# Editing a nanobody against an octopus SUI1 domain-containing protein

The target, a SUI1 domain-containing protein from Octopus bimaculoides (possibly one domain of it): MVGKGDEKPGLEEIEEEKKRQIRVGRDVVKAKKKTKALGLKLSTATRGKMQRVAIVAGIATYDIELKEARKYFGTSFSCGSSVTADEIVIQRDVKDELFDIIVEKWLQIGEDNIDDLGEQK

The starting binder, a nanobody: QVQLVESGGALVQPGGSLRLSCAASGFDSGDYPVRWYRQAPGKEREWVAGMMMIDGRTSYEDSVKGRFTISRDDARNTVYLQMNSLKPEDTAVYYCNVYPSRSYWGQGTQVTVSS

Residues are numbered sequentially along each chain, without an antibody numbering scheme. All structures and binding changes here are computed predictions, not measurements.

The site runs from target F99 to D112, a helical stretch through K105 followed by a loop. At the start, binder R35, W47 and R57 hydrogen bond to the target's backbone, and several binder side chains gather around target L107. In CDR3, binder Y99 and S103 meet target E111.

## CDR2 at the helix, CDR3 at the loop

What does M52Y do in the binder's CDR2?

Result: Predicted affinity decreases. Binder M52 rests against target E104 and L107, and with tyrosine there the complex cannot be modelled reliably. A rigid ring may be too bulky for this spot. The starting design remains the running best.

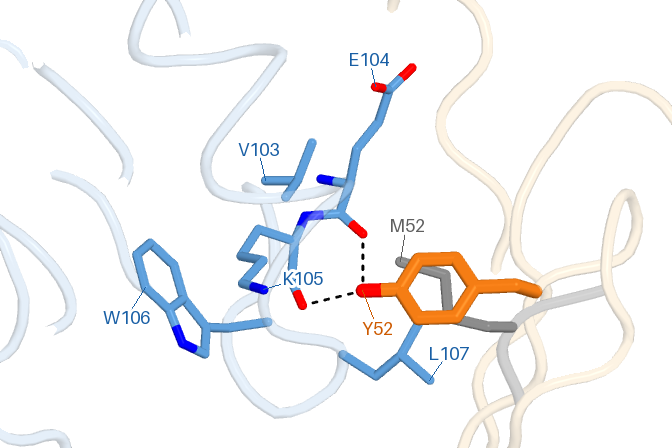
Binder edit M52Y, with the old side chain in gray, the new one in orange and target V103 through L107 in blue. Only one of the repeated predictions is pictured each time, with dashes for its possible hydrogen bonds; the text follows the consensus of the predictions, so the two can differ.

How does S103K, in CDR3, fare?

Result: The modelled interface improves, and this design becomes the running best. Binder S103 hydrogen bonds to target E111, whereas the lysine only grazes target D112. However, the binder shifts, and its R102 backbone takes up a hydrogen bond to E111. A positive charge may also suit this acidic part of the loop.

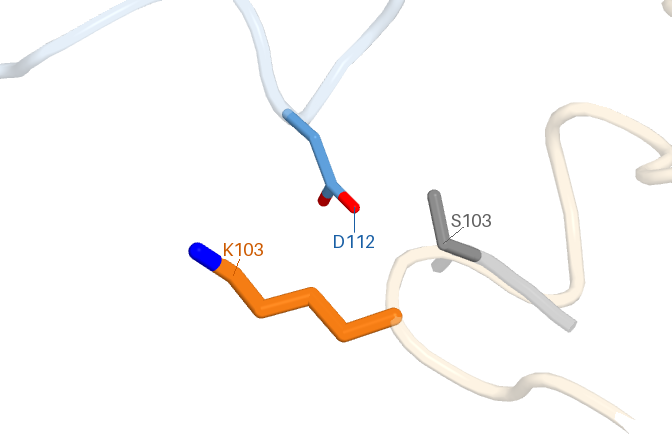
Binder edit S103K beside target D112, with the old binder laid onto the new pose.

What happens with R57H in CDR2?

Result: Predicted affinity decreases sharply, and the edit is dropped. Binder R57 hydrogen bonds to the backbone of target E104 and K105, while the histidine design has no dependable placement. Helix ends often expose carbonyl oxygens, which histidine probably cannot reach as arginine does.

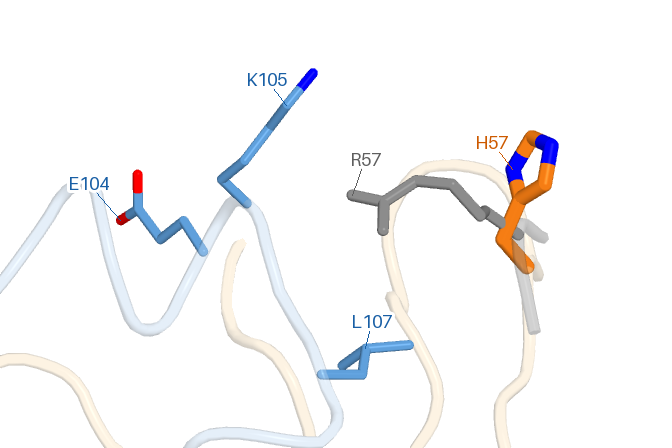
Binder edit R57H with target E104, K105 and L107.

What if the binder takes M52N?

Result: The edit is predicted to stabilize the complex and is carried forward. Where methionine simply leans on target E104, asparagine hydrogen bonds to both its backbone and its side chain. The binder also moves, bringing its Y99 against target F99. A compact polar group seems a better match for this edge of the helix.

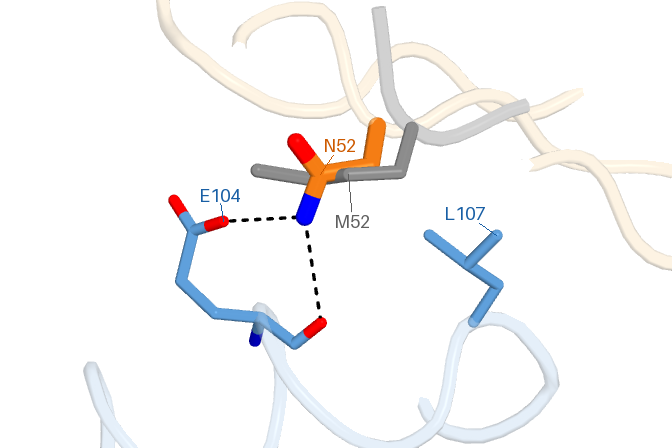
Binder edit M52N with target E104 and L107.

## The CDR loops and the target's acidic side chains

How do D28T and Y32R, both in CDR1, work together?

Result: Predicted affinity increases, and both edits join the running best. Binder position 28 has no lasting target contact before or after. Neither does Y32, but R32 forms salt bridges with target D100 and E104. The pose adjusts, and binder Y99 leaves target F99. The charge pairing is a tempting explanation, but this design cannot separate the two edits.

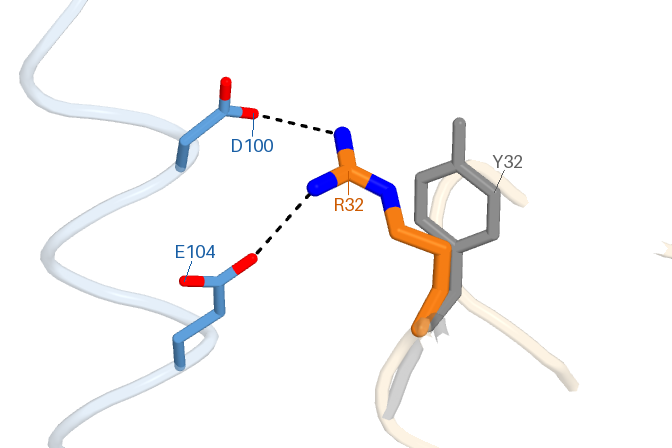
Binder edit Y32R with target D100 and E104, the old binder overlaid on the new pose.

What comes of P100M in CDR3?

Result: The modelled interface deteriorates badly, so proline stays. Binder P100 only brushes target E111, and methionine finds no steady partner. As the binder shifts, its Y99 loses hold of target D100 and V103. New contacts from binder N52 to target E104 and from binder K103 to target D112 do not compensate. Proline's rigidity may keep its neighbor Y99 in position.

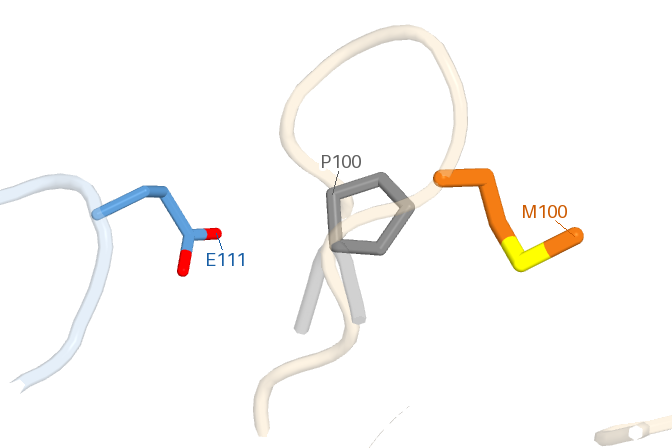
Binder edit P100M near target E111.

How does the complex respond to R57P?

Result: The edit is computed to be highly unfavorable and is discarded. Proline cannot donate arginine's hydrogen bonds to the backbone of target E104 and K105, and it hardly reaches target L107. Farther away, binder R32 loses its salt bridges and binder Y99 stops packing against target D100.

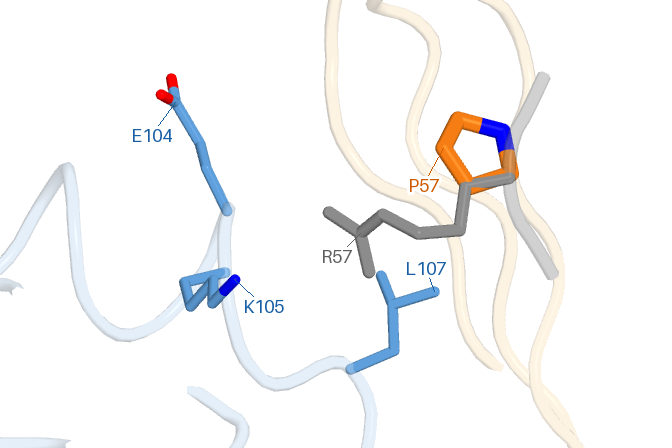
Binder edit R57P alongside target E104, K105 and L107.

What does G50N bring to CDR2?

Result: A large decrease in predicted affinity, so glycine is retained. Binder G50 lies just within reach of target L107, and with asparagine no trustworthy pose emerges. The absence of a side chain plausibly leaves room for the leucine.

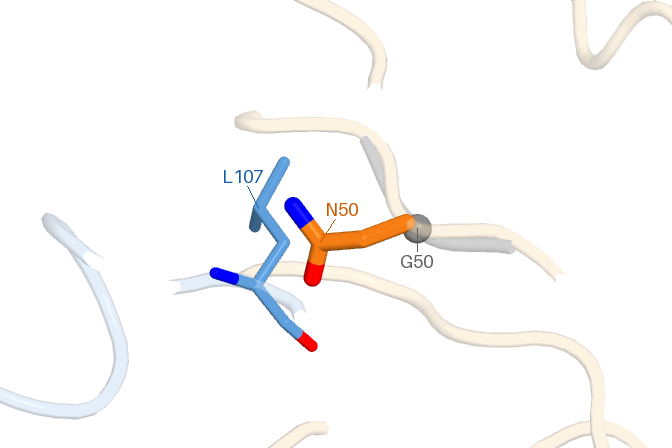
Binder edit G50N next to target L107.

Does S101L, in CDR3, make a difference?

Result: It is predicted to destabilize the complex and is left behind. Serine and leucine both hydrogen bond to target E111 through their backbone, so the contacts do not explain the loss.

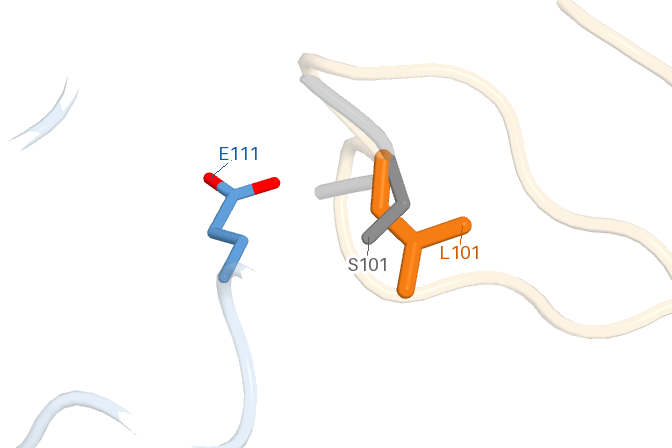
Binder edit S101L with target E111, the old binder laid onto the new pose.

What about N52D in CDR2 combined with K103F in CDR3?

Result: The pair is computed to be unfavorable, and neither edit is kept. Binder N52 hydrogen bonds to the backbone of target E104, whereas aspartate, lacking an amide donor, only skims E104 and L107. Phenylalanine loses lysine's faint contact with target D112. Binder W105 also loses its hydrogen bond to D112, though binder Y99 gains one to the backbone of target D100. Both edits make the binder more negative near an acidic site, and either could be responsible.

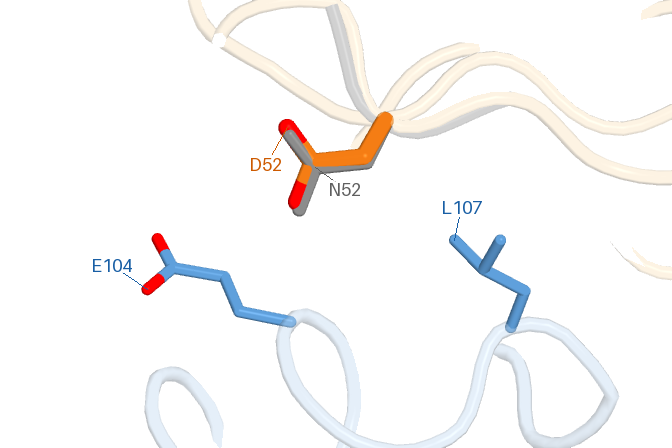
Binder edit N52D with target E104 and L107, the old binder overlaid on the new pose.

## Around target L107

How does S59N play out in CDR2?

Result: Predicted affinity is essentially unchanged, and the running best keeps serine. Both side chains sit against target L107, and asparagine adds a hydrogen bond to target Q108. An extra bond need not help, perhaps because it replaces similar bonds to water.

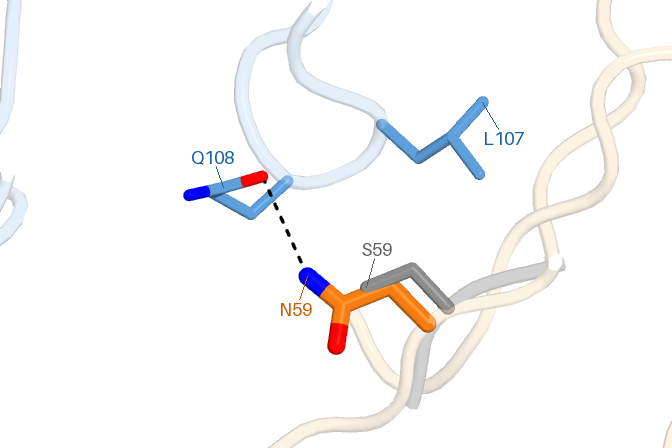
Binder edit S59N with target L107 and Q108.

What follows from R35M in CDR1 together with M51T in CDR2?

Result: The modelled interface deteriorates severely, and both edits are dropped. Binder R35 hydrogen bonds to the backbone of target V103, W106, L107 and I109, and lies against V103, L107 and G110. Binder M51 has only a glancing contact with L107. The edited binder cannot be placed with confidence. Methionine cannot supply arginine's hydrogen bonds, which is a likely cause, but M51T may contribute too.

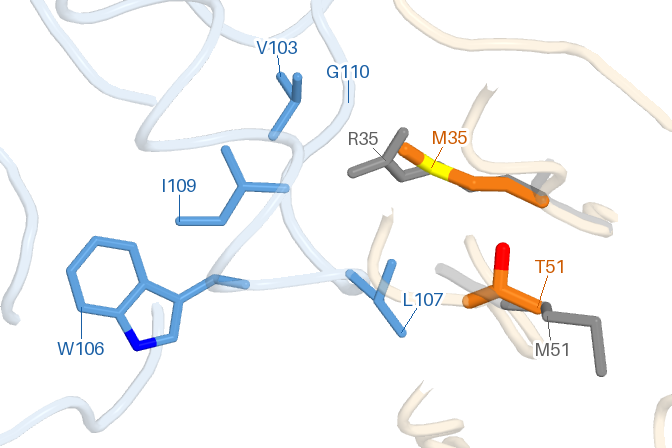
Binder edits R35M and M51T with target V103, W106, L107, I109 and G110.

What if M51I is paired with Y99I in CDR3?

Result: Predicted affinity decreases steeply, and the running best stands. At binder position 51, isoleucine grazes target L107 just as methionine does. Binder Y99 hydrogen bonds to target D100 and packs against D100, V103 and E111, but I99 keeps only a trace of contact with E111. Binder R32, S101 and W105 also lose their links to target E104, E111 and D112, respectively. The contacts point to the missing tyrosine, although its effect is not isolated.

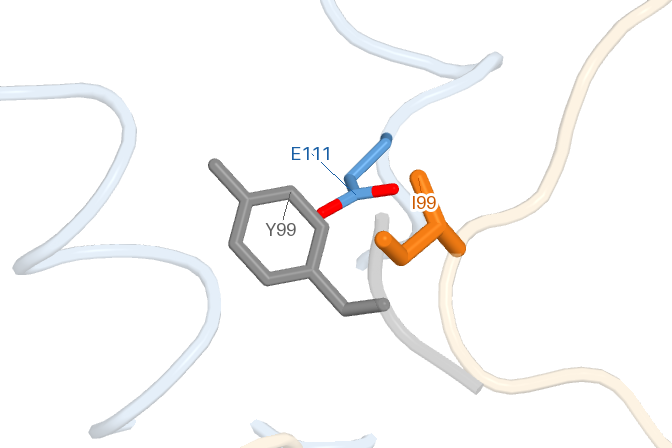
Binder edit Y99I near target E111, with the old binder laid onto the new pose.

What does M51F do on its own?

Result: It is predicted to destabilize the complex greatly, so methionine stays. Although binder M51 scarcely meets target L107, phenylalanine leaves the design without a reliable pose. The ring might disturb the packing that shapes CDR2. This sensitivity is also a reason not to blame the two preceding losses entirely on R35M and Y99I.

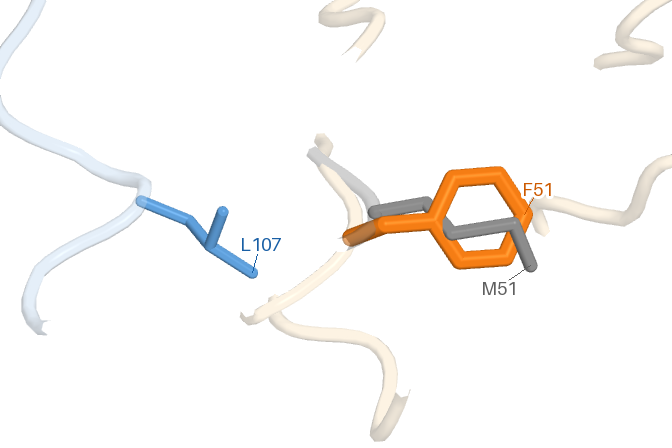
Binder edit M51F beside target L107.

## Across the helix and loop

How do R32G in CDR1 and S101D in CDR3 fare as a pair?

Result: The modelled interface holds about level, and the edits are not adopted. Glycine gives up the salt bridges to target D100 and E104. Aspartate preserves the backbone hydrogen bond to target E111 while bringing a like charge close to it, and binder W105 loses its bond to target D112. These changes look costly, so either they matter little or something offsets them.

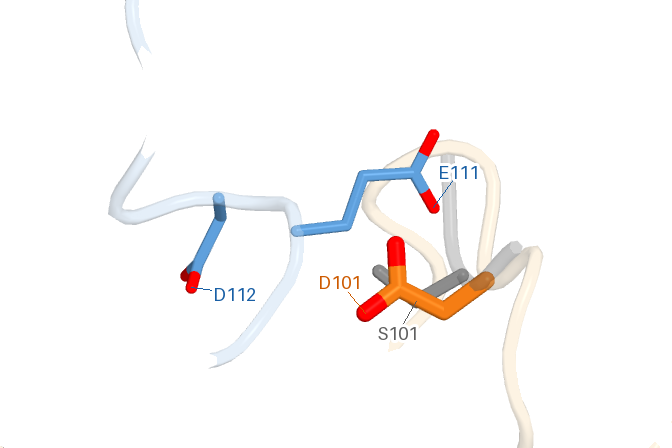
Binder edit S101D with target E111 and D112.

What is the effect of R57V?

Result: The edit is computed to be strongly unfavorable, and arginine remains. The hydrogen bonds to the backbone of target E104 and K105 give way to a marginal contact with L107, and the binder shifts. Histidine, proline and valine all fall far short here, suggesting that the position needs a long hydrogen bond donor.

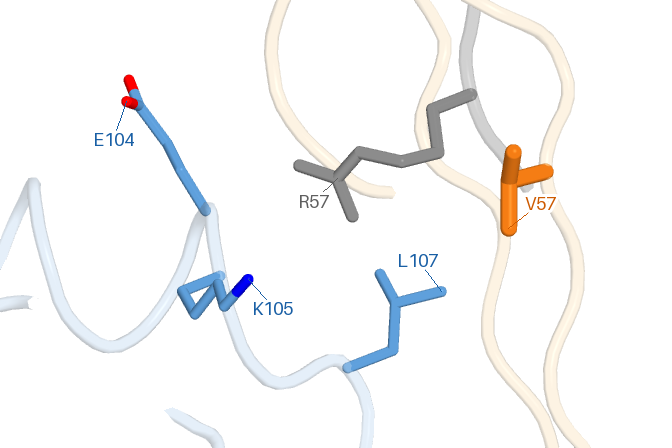
Binder edit R57V with target E104, K105 and L107.

Where does R32S alone leave the design?

Result: Predicted affinity stays about the same, and the running best keeps R32. Serine has no stable target contact, so the salt bridges to target D100 and E104 appear dispensable. The earlier gain from D28T and Y32R may therefore owe more to threonine at 28, or to removing the tyrosine, than to arginine's charge.

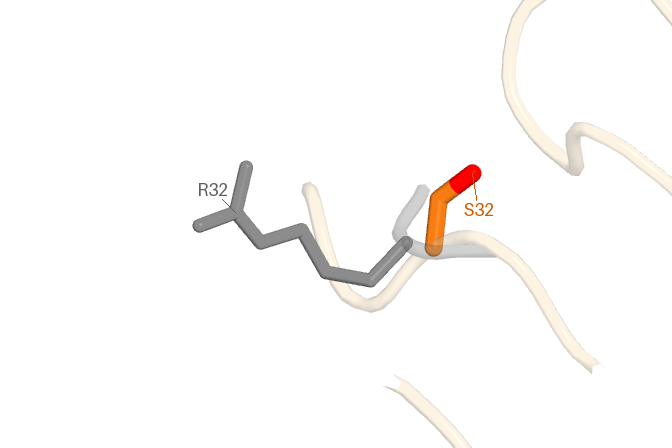
Binder edit R32S, with the old binder laid onto the new pose and no target residue near enough to draw.

How does G50D affect the complex?

Result: Predicted affinity decreases heavily, and the edit is set aside. Glycine sits at the fringe of target L107, and aspartate, like asparagine, yields no credible binding pose. Since neutral and charged replacements both do poorly, crowding is a likelier cause than charge alone.

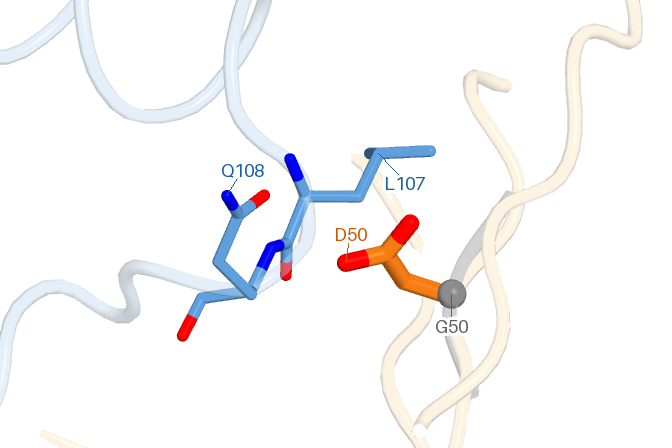
Binder edit G50D with target L107 and Q108.

## What this target wants from a binder

The best design overall carries D28T, Y32R, M52N and S103K: QVQLVESGGALVQPGGSLRLSCAASGFTSGDRPVRWYRQAPGKEREWVAGMNMIDGRTSYEDSVKGRFTISRDDARNTVYLQMNSLKPEDTAVYYCNVYPSRKYWGQGTQVTVSS

Its predicted affinity is far higher than that of the starting design, and its interface is modelled with moderate confidence.

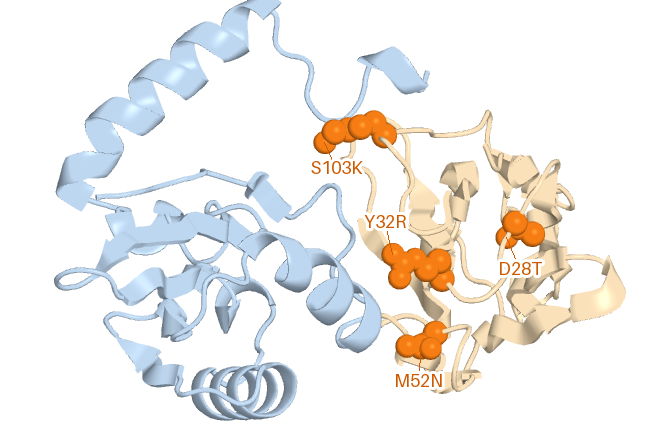
The whole final complex, with the target in pale blue, the binder in pale orange and side chains that differ from the start as orange spheres.

The predictions favor a binder that donates hydrogen bonds to the target's backbone where the helix gives way to the loop. Arginine at binder position 57 is the clearest case. Binder R35 makes the broadest backbone network, though it is replaced only alongside another edit. At binder position 52, a small, neutral asparagine is preferred to methionine or tyrosine.

Around target L107, the favored designs keep binder W47 packed against the leucine, with glycine at 50 and methionine at 51, while position 59 accepts serine or asparagine. In CDR3, they keep Y99 spanning target D100, V103 and E111, proline at 100, and lysine rather than serine at 103, near the acidic loop.

The predictions argue against shortening binder R57, adding a side chain at 50, placing aromatic rings at 51 or 52, or putting leucine at 101. They also caution against judging a residue by its contacts alone: binder R32's salt bridges can go at little computed cost, while G50, M51 and P100 hardly touch the target and are costly to replace.